Designing a nanobody against a phosphate ABC transporter substrate-binding protein

The target is the phosphate ABC transporter substrate-binding protein from an uncultured Pseudoteredinibacter species: MFKKLSLIAATIAAFSSSACFADLAVITHPSASINASKAEVSALFLGKSKSLGGQKLTPIDQEEGSPSRDQFYQLLSNKNPSQLNAYWARIVFTGKGQPPKALMDDSEVKEFVASNTDSIAYIDSGEVDDSVKVIMTVK

Our starting nanobody, numbered sequentially along the chain, is: EVQLVESGGGLVQTGGSLRLSCTASGSISRYIAMGWYRQVPGTQYELVAGIPSPDDTFYEDSVKGRFTISRDNAKNTLYLQMNSLKPEDTGMYYCAGLGYNLKIDSWGQGTQVTVSS

A model of the two together, with the target as the first chain:
């Protein structure tokens, strides 16, 4: 008799719990002191502003295909991937700007933010550690 | 990469019309945005008309109401209908496409539009 039958079923339930815990953390360098709204963070990542709470911050995005990217723009900007692409296409095509620099995933943007005092990014809340400061959590 | 080839330019009188075509060597469905740029010699390229997404259009203020852009994915062709042409519309017209990686593909040789007084 194999002992792994019941444990496998419990593992599947844990994945459902993970979906319920899919909160995002907006992160900065630990030295930052930023007070900002969701609308202000959204505006920064959409290139509508260059500062947050009176401080110039460089938004660091994640590459297409990152789970955190799709969730971030849906939650903060009400944009699905197609709408986000259309937003940037208009700006790039008319020569009015460029999207933020993108790194591969949560781990890369976290490492970048930990090393760059004027940067801001987003990661899964479960990926937060002492290397970064959380300025807000988005549900 | 897909090649884009412009055609349909020529010499017309003020008030005349031209229809530009941009034919692709492959599927233009790879492009999220397509458009027409123009250049007067010695100046920068400017976006004249564009389709930044399937349900959106852009027109430079000076061409609104006179130019109509359209995209036919089945024919892999982008069109620019230019009506009520003015001498200031004179220039080399280039077709461009923007992929989902948000990069503009290279331009062809263009098609010359010349509007005489």
């Amino acid at each position: 008799m194999f002992k792994k039958l019941s444990l496998i079923a419990a593992t599947i339930a844990a994945f459902s719990s993970s979906a319920c815990f899919a909160d995002l953390a907006v992160i900065t360098h630990p030295s930052a002191s930023i007070n900002a709204s969701k609308a202000e963070v959204s505006a920064l990542f959409l290139g509508k502003s260059k500062s947050l709470g009176g401080q110039k911050l460089t938004p660091i995005d994640q590459e297409e295909g990152s789970p955190s990217r799709d969730q971030f723009y849906q939650l903060l900007s009400n944009k699905n991937p197609s709408q986000l692409n259309a937003y940037w296409a208009r700006i790039v095509f008319t020569g009015k700007g460029q999207p933020p620099k993108a790194l591969m995933d949560d781990s890369e943007v976290k490492e970048f933010v930990a090393s760059n005092t004027d940067s801001i990014a987003y990661i899964d809340s479960g990926e937060v550690d002492d290397s970064v400061k959380v300025i807000m959590t988005v549900k | 990469e897909v090649q884009l080839v412009e055609s349909g330019g020529g010499l017309v009188q003020t008030g005349g019309s031209l229809r530009l075509s941009c034919t692709a060597s492959g599927s233009i469905s790879r492009y999220i945005a397509m458009g027409w740029y123009r250049q007067v010699p010695g100046t920068q390229y400017e976006l004249v008309a564009g389709i930044p997404s399937p349900d959106d259009t852009f027109y430079e203020d000076s061409v609104k109401g006179r130019f109509t852009i359209s995209r036919d994915n089945a024919k892999n062709t982008l069109y620019l209908q230019m009506n009520s042409l003015k001498p200031e519309d004179t220039g080399m017209y280039y077709c461009a496409g923007l992929g989902y990686n948000l990069k503009i593909d290279s331009w062809g040789q263009g098609t010359q539009v010349t509007v005489s007084s």

All structures and outcomes here come from computation rather than measurement.

1. We begin with Pro52Ile in the binder's CDR2, where the proline rests against target Arg90. With this mutation, predicted affinity rises, and the design becomes our incumbent, the best so far and the basis for the next. Ile52 lies against target Ala86 and Ala89 instead, and binder Phe58 gains contact with target Phe93. Alanines leave room on a helix surface, which a branched hydrocarbon probably fills well.

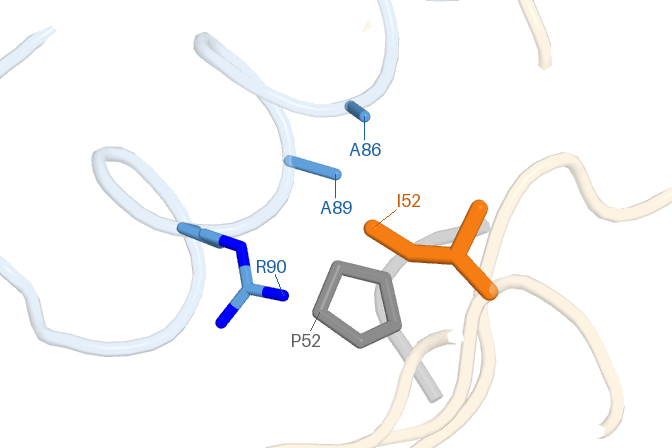
Pro52Ile, with the old binder laid onto the new pose, the old side chain gray, the new one orange, and target Ala86, Ala89 and Arg90 blue. Dashes in these pictures mark polar contacts in a single prediction; a bond that most other predictions lack is treated as absent in the text.

2. Next comes Tyr100Phe + Ile104Val in CDR3. The tyrosine only grazes target Glu64 and Asn85, while the isoleucine touches target Phe93. After these mutations, the binder is expected to roughly match the incumbent, which stays. Phe100 has no steady partner, and Val104 still reaches Phe93, suggesting that neither the lost hydroxyl nor the lost methyl contributes much.

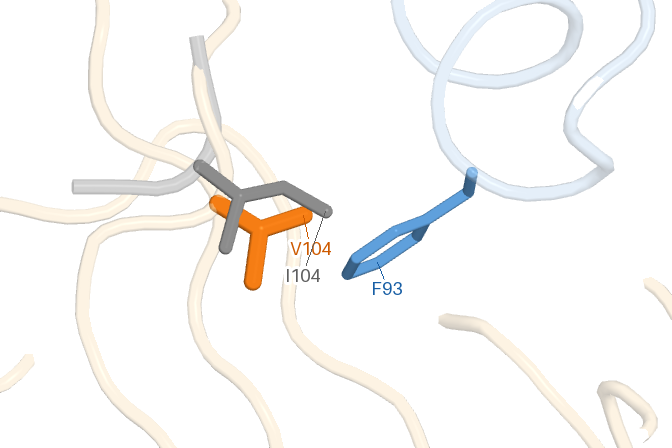
Ile104Val beside target Phe93.

3. Ala33Ile + Tyr100Lys changes a CDR1 alanine that touches target Phe93, along with that same loosely engaged tyrosine. The predicted effect on binding is neutral, so neither is kept. Lys100 forms a salt bridge with target Glu64, and Ile33 stays on Phe93. Binder Ile32 picks up target Ala89, but binder Ile52 leaves both target alanines, so gains and losses may cancel.

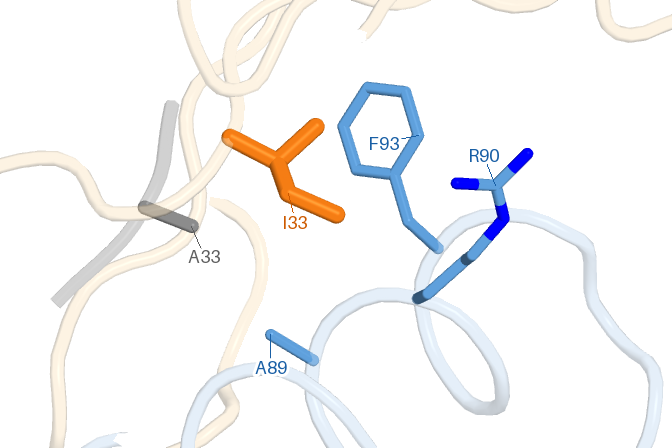
Ala33Ile with target Ala89, Arg90 and Phe93.

4. Now consider Ile32Leu in CDR1, where the isoleucine leans on target Asn85. So modified, the binder's computed affinity rises, giving us a new incumbent. Leu32 keeps Asn85 and adds target Ala89. The two side chains are isomers, so the benefit likely comes from shape: branching farther from the backbone seems to fit this helix better.

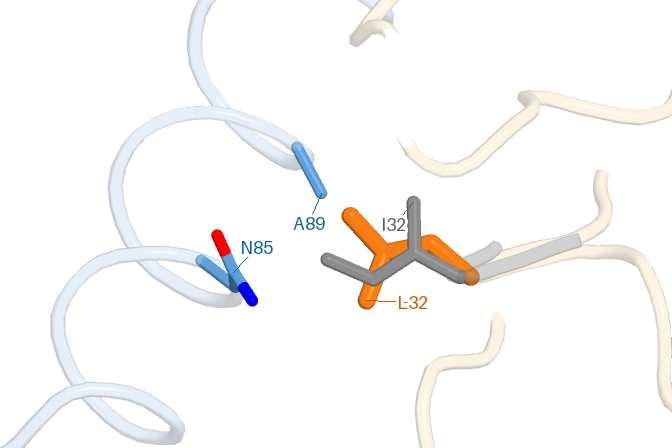
Ile32Leu with target Asn85 and Ala89.

5. Leu32Phe + Leu98Trp puts aromatic rings into CDR1 and CDR3. Binder Leu32 touches target Asn85 and Ala89, and binder Leu98 sits among target Ala89, Val92 and Phe93. The pair brings a large predicted loss of affinity and is dropped. No reliable bound arrangement emerges, so we have no contacts to read. Crowding is plausible, but this design cannot tell us which ring is responsible.

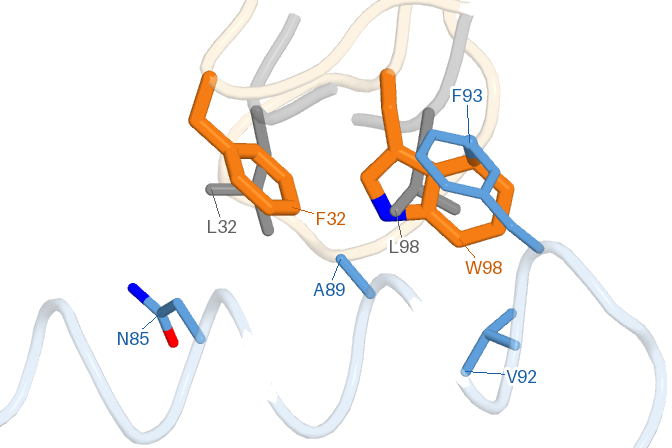
Leu32Phe + Leu98Trp with target Asn85, Ala89, Val92 and Phe93.

6. Leu102Asp replaces a CDR3 leucine that lies against target Trp88 and Pro99. The modelled effect on binding is unfavorable, and the incumbent stands. Asp102 retains Pro99 but loses Trp88. A short, charged side chain is probably a poor cover for these largely nonpolar rings.

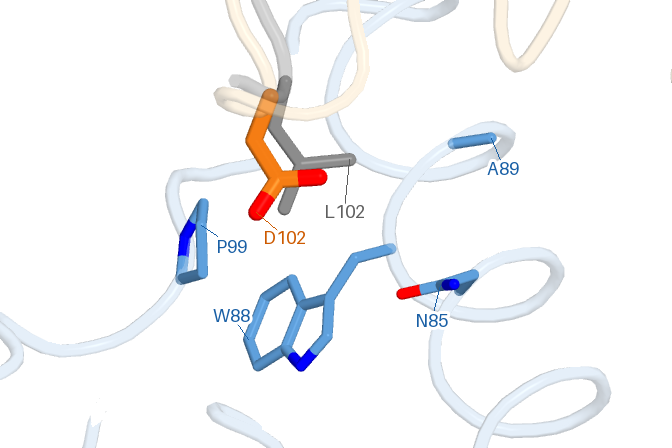
Leu102Asp with target Asn85, Trp88, Ala89 and Pro99.

7. Back in CDR1, Ala33Pro alters the alanine touching target Phe93. With this change, predicted affinity falls steeply, and we leave it behind. The binder cannot be placed on the target with confidence. Proline restricts the backbone and removes an amide hydrogen, so it may distort the loop, though no contacts are available to support that idea.

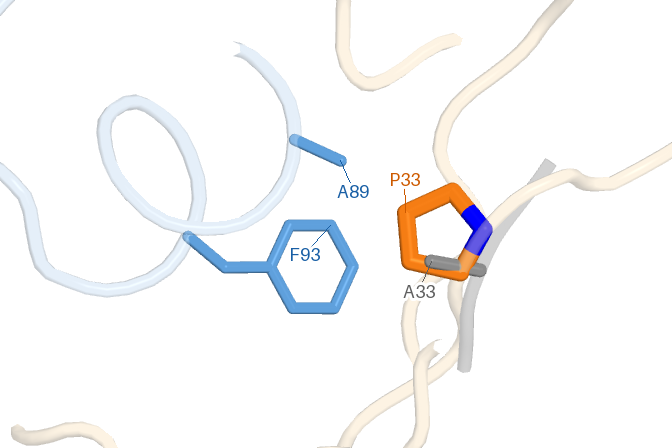
Ala33Pro with target Ala89 and Phe93.

8. Ala33Leu + Leu102Phe enlarges both the alanine on target Phe93 and the leucine on target Trp88 and Pro99. Afterward the binder shows a predicted gain in affinity, and both mutations join the incumbent. Each position keeps its partners, while Leu33 adds target Ala89 and Phe102 adds target Asn85 and Ala89. Elsewhere, binder Ala96 meets Phe93 and binder Ile52 loses Ala89. Fuller coverage of the helix likely helps, but we cannot divide the credit.

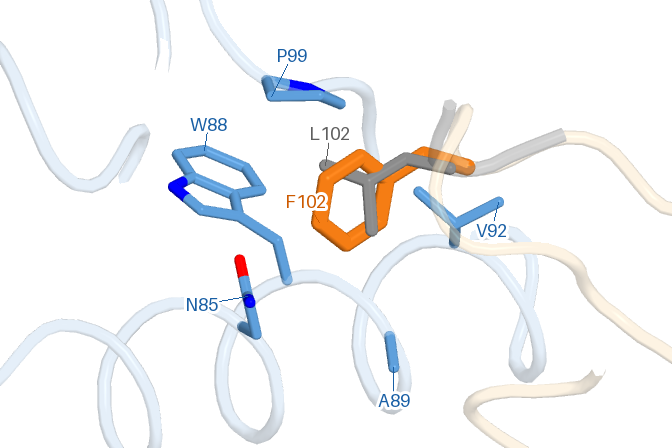
Leu102Phe with target Asn85, Trp88, Ala89, Val92 and Pro99.

9. Phe58Tyr adds a hydroxyl to a CDR2 ring that touches target Arg90, Phe93 and Thr94. Its computed effect on binding is unfavorable, so phenylalanine stays. Tyr58 holds only Thr94, and binder Ala96 and Ile104 both come away from Phe93. Accommodating the hydroxyl may shift the binder enough to loosen packing in another loop.

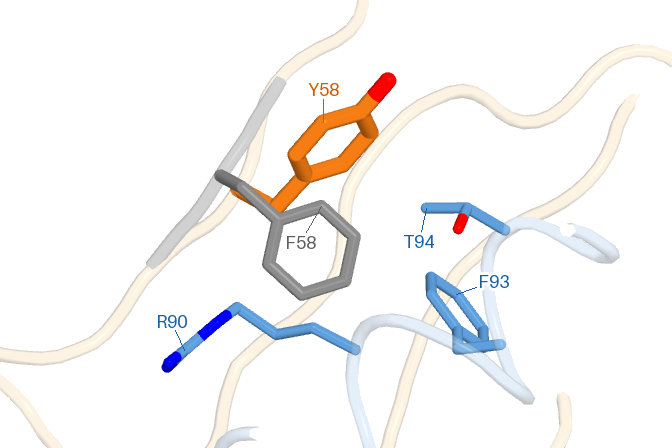
Phe58Tyr with target Arg90, Phe93 and Thr94.

10. Here Leu32Phe appears alone, replacing the leucine on target Asn85 and Ala89. Modified this way, the binder's predicted affinity drops sharply, and the incumbent remains. Phe32 keeps both partners and adds target Ala86, but binder Leu98 loses Ala89 and binder Phe102 loses target Pro99. The ring may prop CDR3 away from its seat. This mutation could thus account for design 5 by itself, leaving the effect of Leu98Trp unknown.

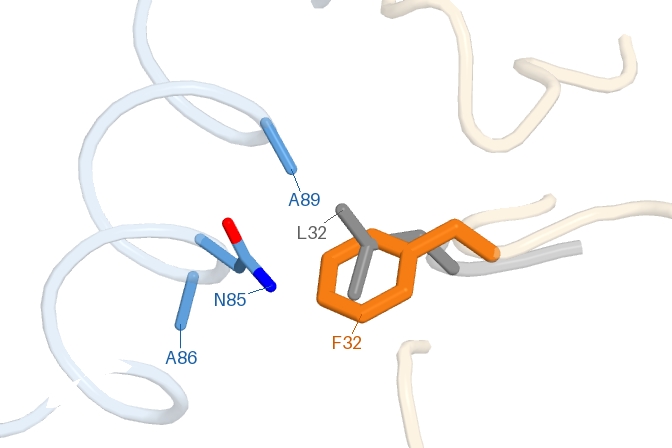
Leu32Phe with target Asn85, Ala86 and Ala89.

11. Leu33Phe + Phe102Leu swaps two side chains. The CDR1 leucine touches target Ala89 and Phe93, and the CDR3 phenylalanine spans target Asn85, Trp88, Ala89 and Pro99. After the swap, expected affinity is far below the incumbent's, and neither mutation is kept. The prediction settles on no trustworthy complex. Earlier incumbents tolerate Leu102, so suspicion falls on the bulk of Phe33, although it is not tested alone.

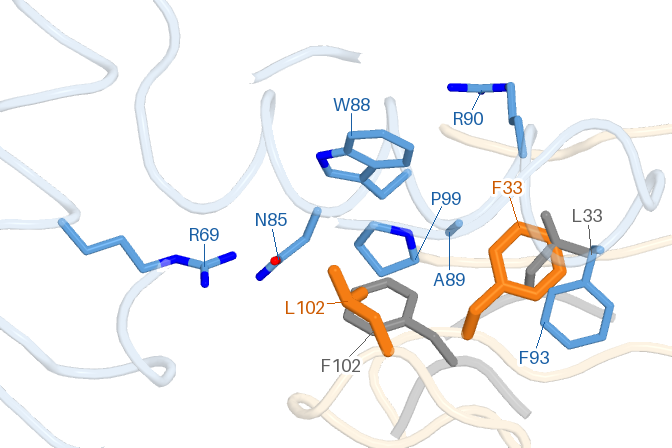
Leu33Phe + Phe102Leu with target residues including Asn85, Trp88, Ala89, Phe93 and Pro99.

12. Phe58Leu removes the CDR2 ring from target Arg90, Phe93 and Thr94. The predicted effect on binding is about neutral, and the incumbent is unchanged. Leu58 touches only Arg90, and binder Ala96 loses Phe93, so the contacts do not explain the tie. Set beside tyrosine, this suggests that the position accepts a smaller nonpolar group more readily than a longer, polar-tipped one.

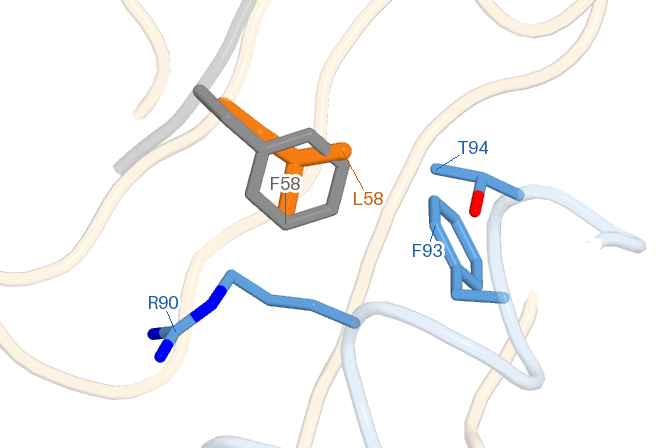
Phe58Leu with target Arg90, Phe93 and Thr94.

13. Phe102Glu puts a carboxylate where the CDR3 ring meets target Asn85, Trp88, Ala89 and Pro99. With this mutation, modelled affinity falls a long way, and the design is set aside. Glu102 merely brushes target Asn85, Trp88, Val92 and Pro99. As with aspartate, the likely trouble is that an acid prefers water to this mostly nonpolar patch.

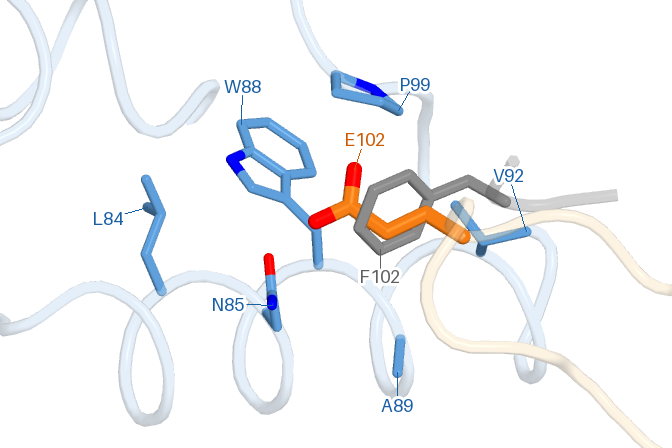
Phe102Glu with target residues including Asn85, Trp88, Val92 and Pro99.

14. Leu32Tyr returns us to the CDR1 leucine against target Asn85 and Ala89. The binder then shows a large predicted loss of affinity, so leucine stays. Tyr32 keeps those partners, packs against target Ala86 and hydrogen bonds to its backbone. However, binder Phe58 loses target Thr94, and binder Phe102 loses target Pro99. Both rings tried here seem to gain local contact at the expense of the wider fit.

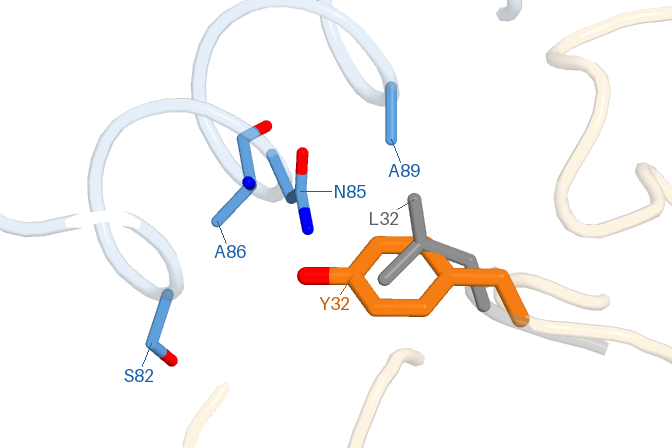
Leu32Tyr with target Ser82, Asn85, Ala86 and Ala89.

15. Gly35Met adds a side chain at the end of CDR1, where glycine hardly reaches target Phe93. The computed effect on binding is strongly unfavorable, and glycine is retained. Met35 does contact Phe93, but binder Tyr37 loses its hydrogen bond to that residue's backbone. Binder Ala96 also leaves Phe93, and binder Phe58 leaves target Thr94. Methionine probably takes up space that the target's ring needs to seat fully.

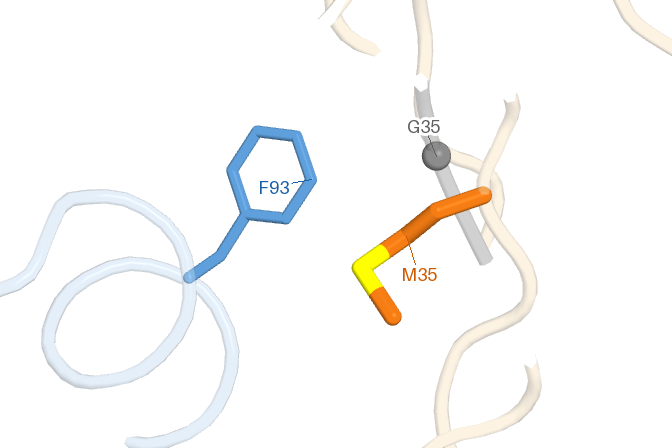
Gly35Met beside target Phe93.

16. Leu98Gln places an amide in CDR3, where leucine touches target Ala89, Val92 and Phe93. With this substitution, predicted affinity falls, and the incumbent holds. Gln98 stays against Ala89 and Phe93 and hydrogen bonds to the Ala89 backbone, but gives up Val92, which binder Phe102 now touches. The new bond probably does not repay the cost of burying a polar group.

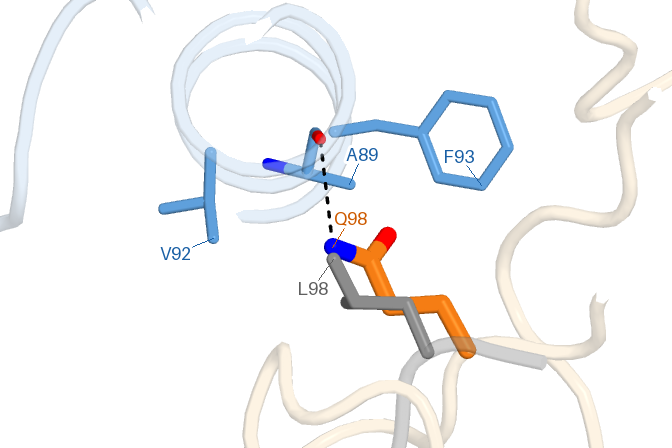
Leu98Gln with target Ala89, Val92 and Phe93.

17. Phe102Tyr adds a hydroxyl to the CDR3 ring lying across target Asn85, Trp88, Ala89 and Pro99. After it, the binder is expected to lose affinity, and the mutation is not kept. Tyr102 hydrogen bonds to Asn85 and keeps the other contacts except Ala89. Satisfying the hydroxyl may draw the ring out of its better position.

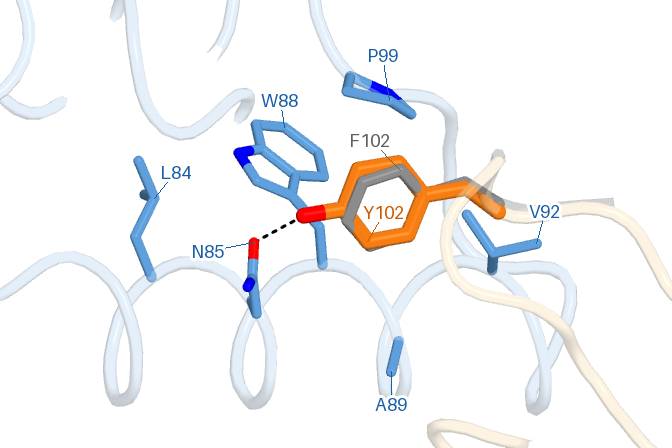
Phe102Tyr with target residues including Asn85, Trp88, Ala89 and Pro99.

The best overall is design 8, carrying Ile32Leu + Ala33Leu + Pro52Ile + Leu102Phe. Its interface is confidently modelled, and it is predicted to bind far better than the starting nanobody. Its sequence is: EVQLVESGGGLVQTGGSLRLSCTASGSISRYLLMGWYRQVPGTQYELVAGIISPDDTFYEDSVKGRFTISRDNAKNTLYLQMNSLKPEDTGMYYCAGLGYNFKIDSWGQGTQVTVSS

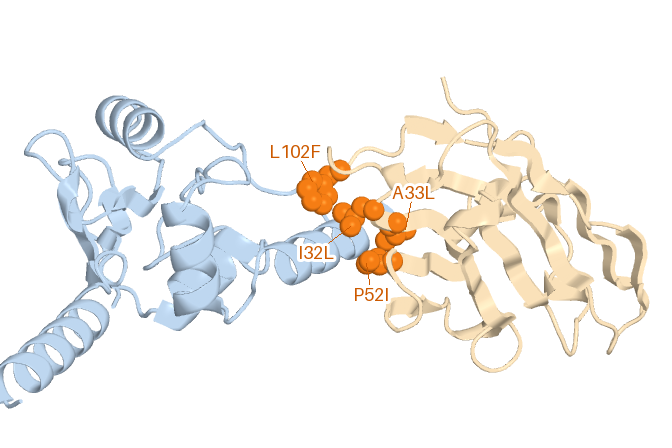
The final complex, with the target pale blue, the binder pale orange, and side chains that differ from the start as orange spheres.

So what does this target want? The predictions favor a mostly nonpolar surface fitted to its helical stretch from Asn85 to Thr94. Target Phe93 is the centerpiece, surrounded by binder Leu33, Phe58, Ala96, Leu98 and Ile104 and by framework residues Tyr37 and Leu47. The hydrogen bond from Tyr37 to the Phe93 backbone and a salt bridge from binder Asp56 to target Arg90 appear in both the starting and final designs, though neither is tested directly.

On the binder, the predictions favor aliphatic side chains facing the target's alanines: leucine at 32 and 98, and isoleucine at 52. They also favor, as a pair, leucine at 33 and phenylalanine at 102, the latter covering target Trp88 and Pro99. Position 58 takes phenylalanine or leucine, while 100 and 104 appear tolerant in the combinations tried.

They disfavor aromatic rings at 32, proline and possibly phenylalanine at 33, methionine in place of Gly35, acids at 102, glutamine at 98, and tyrosine at 58 or 102. In these models, a new hydrogen bond or salt bridge does not improve a design when nonpolar packing is lost along with it.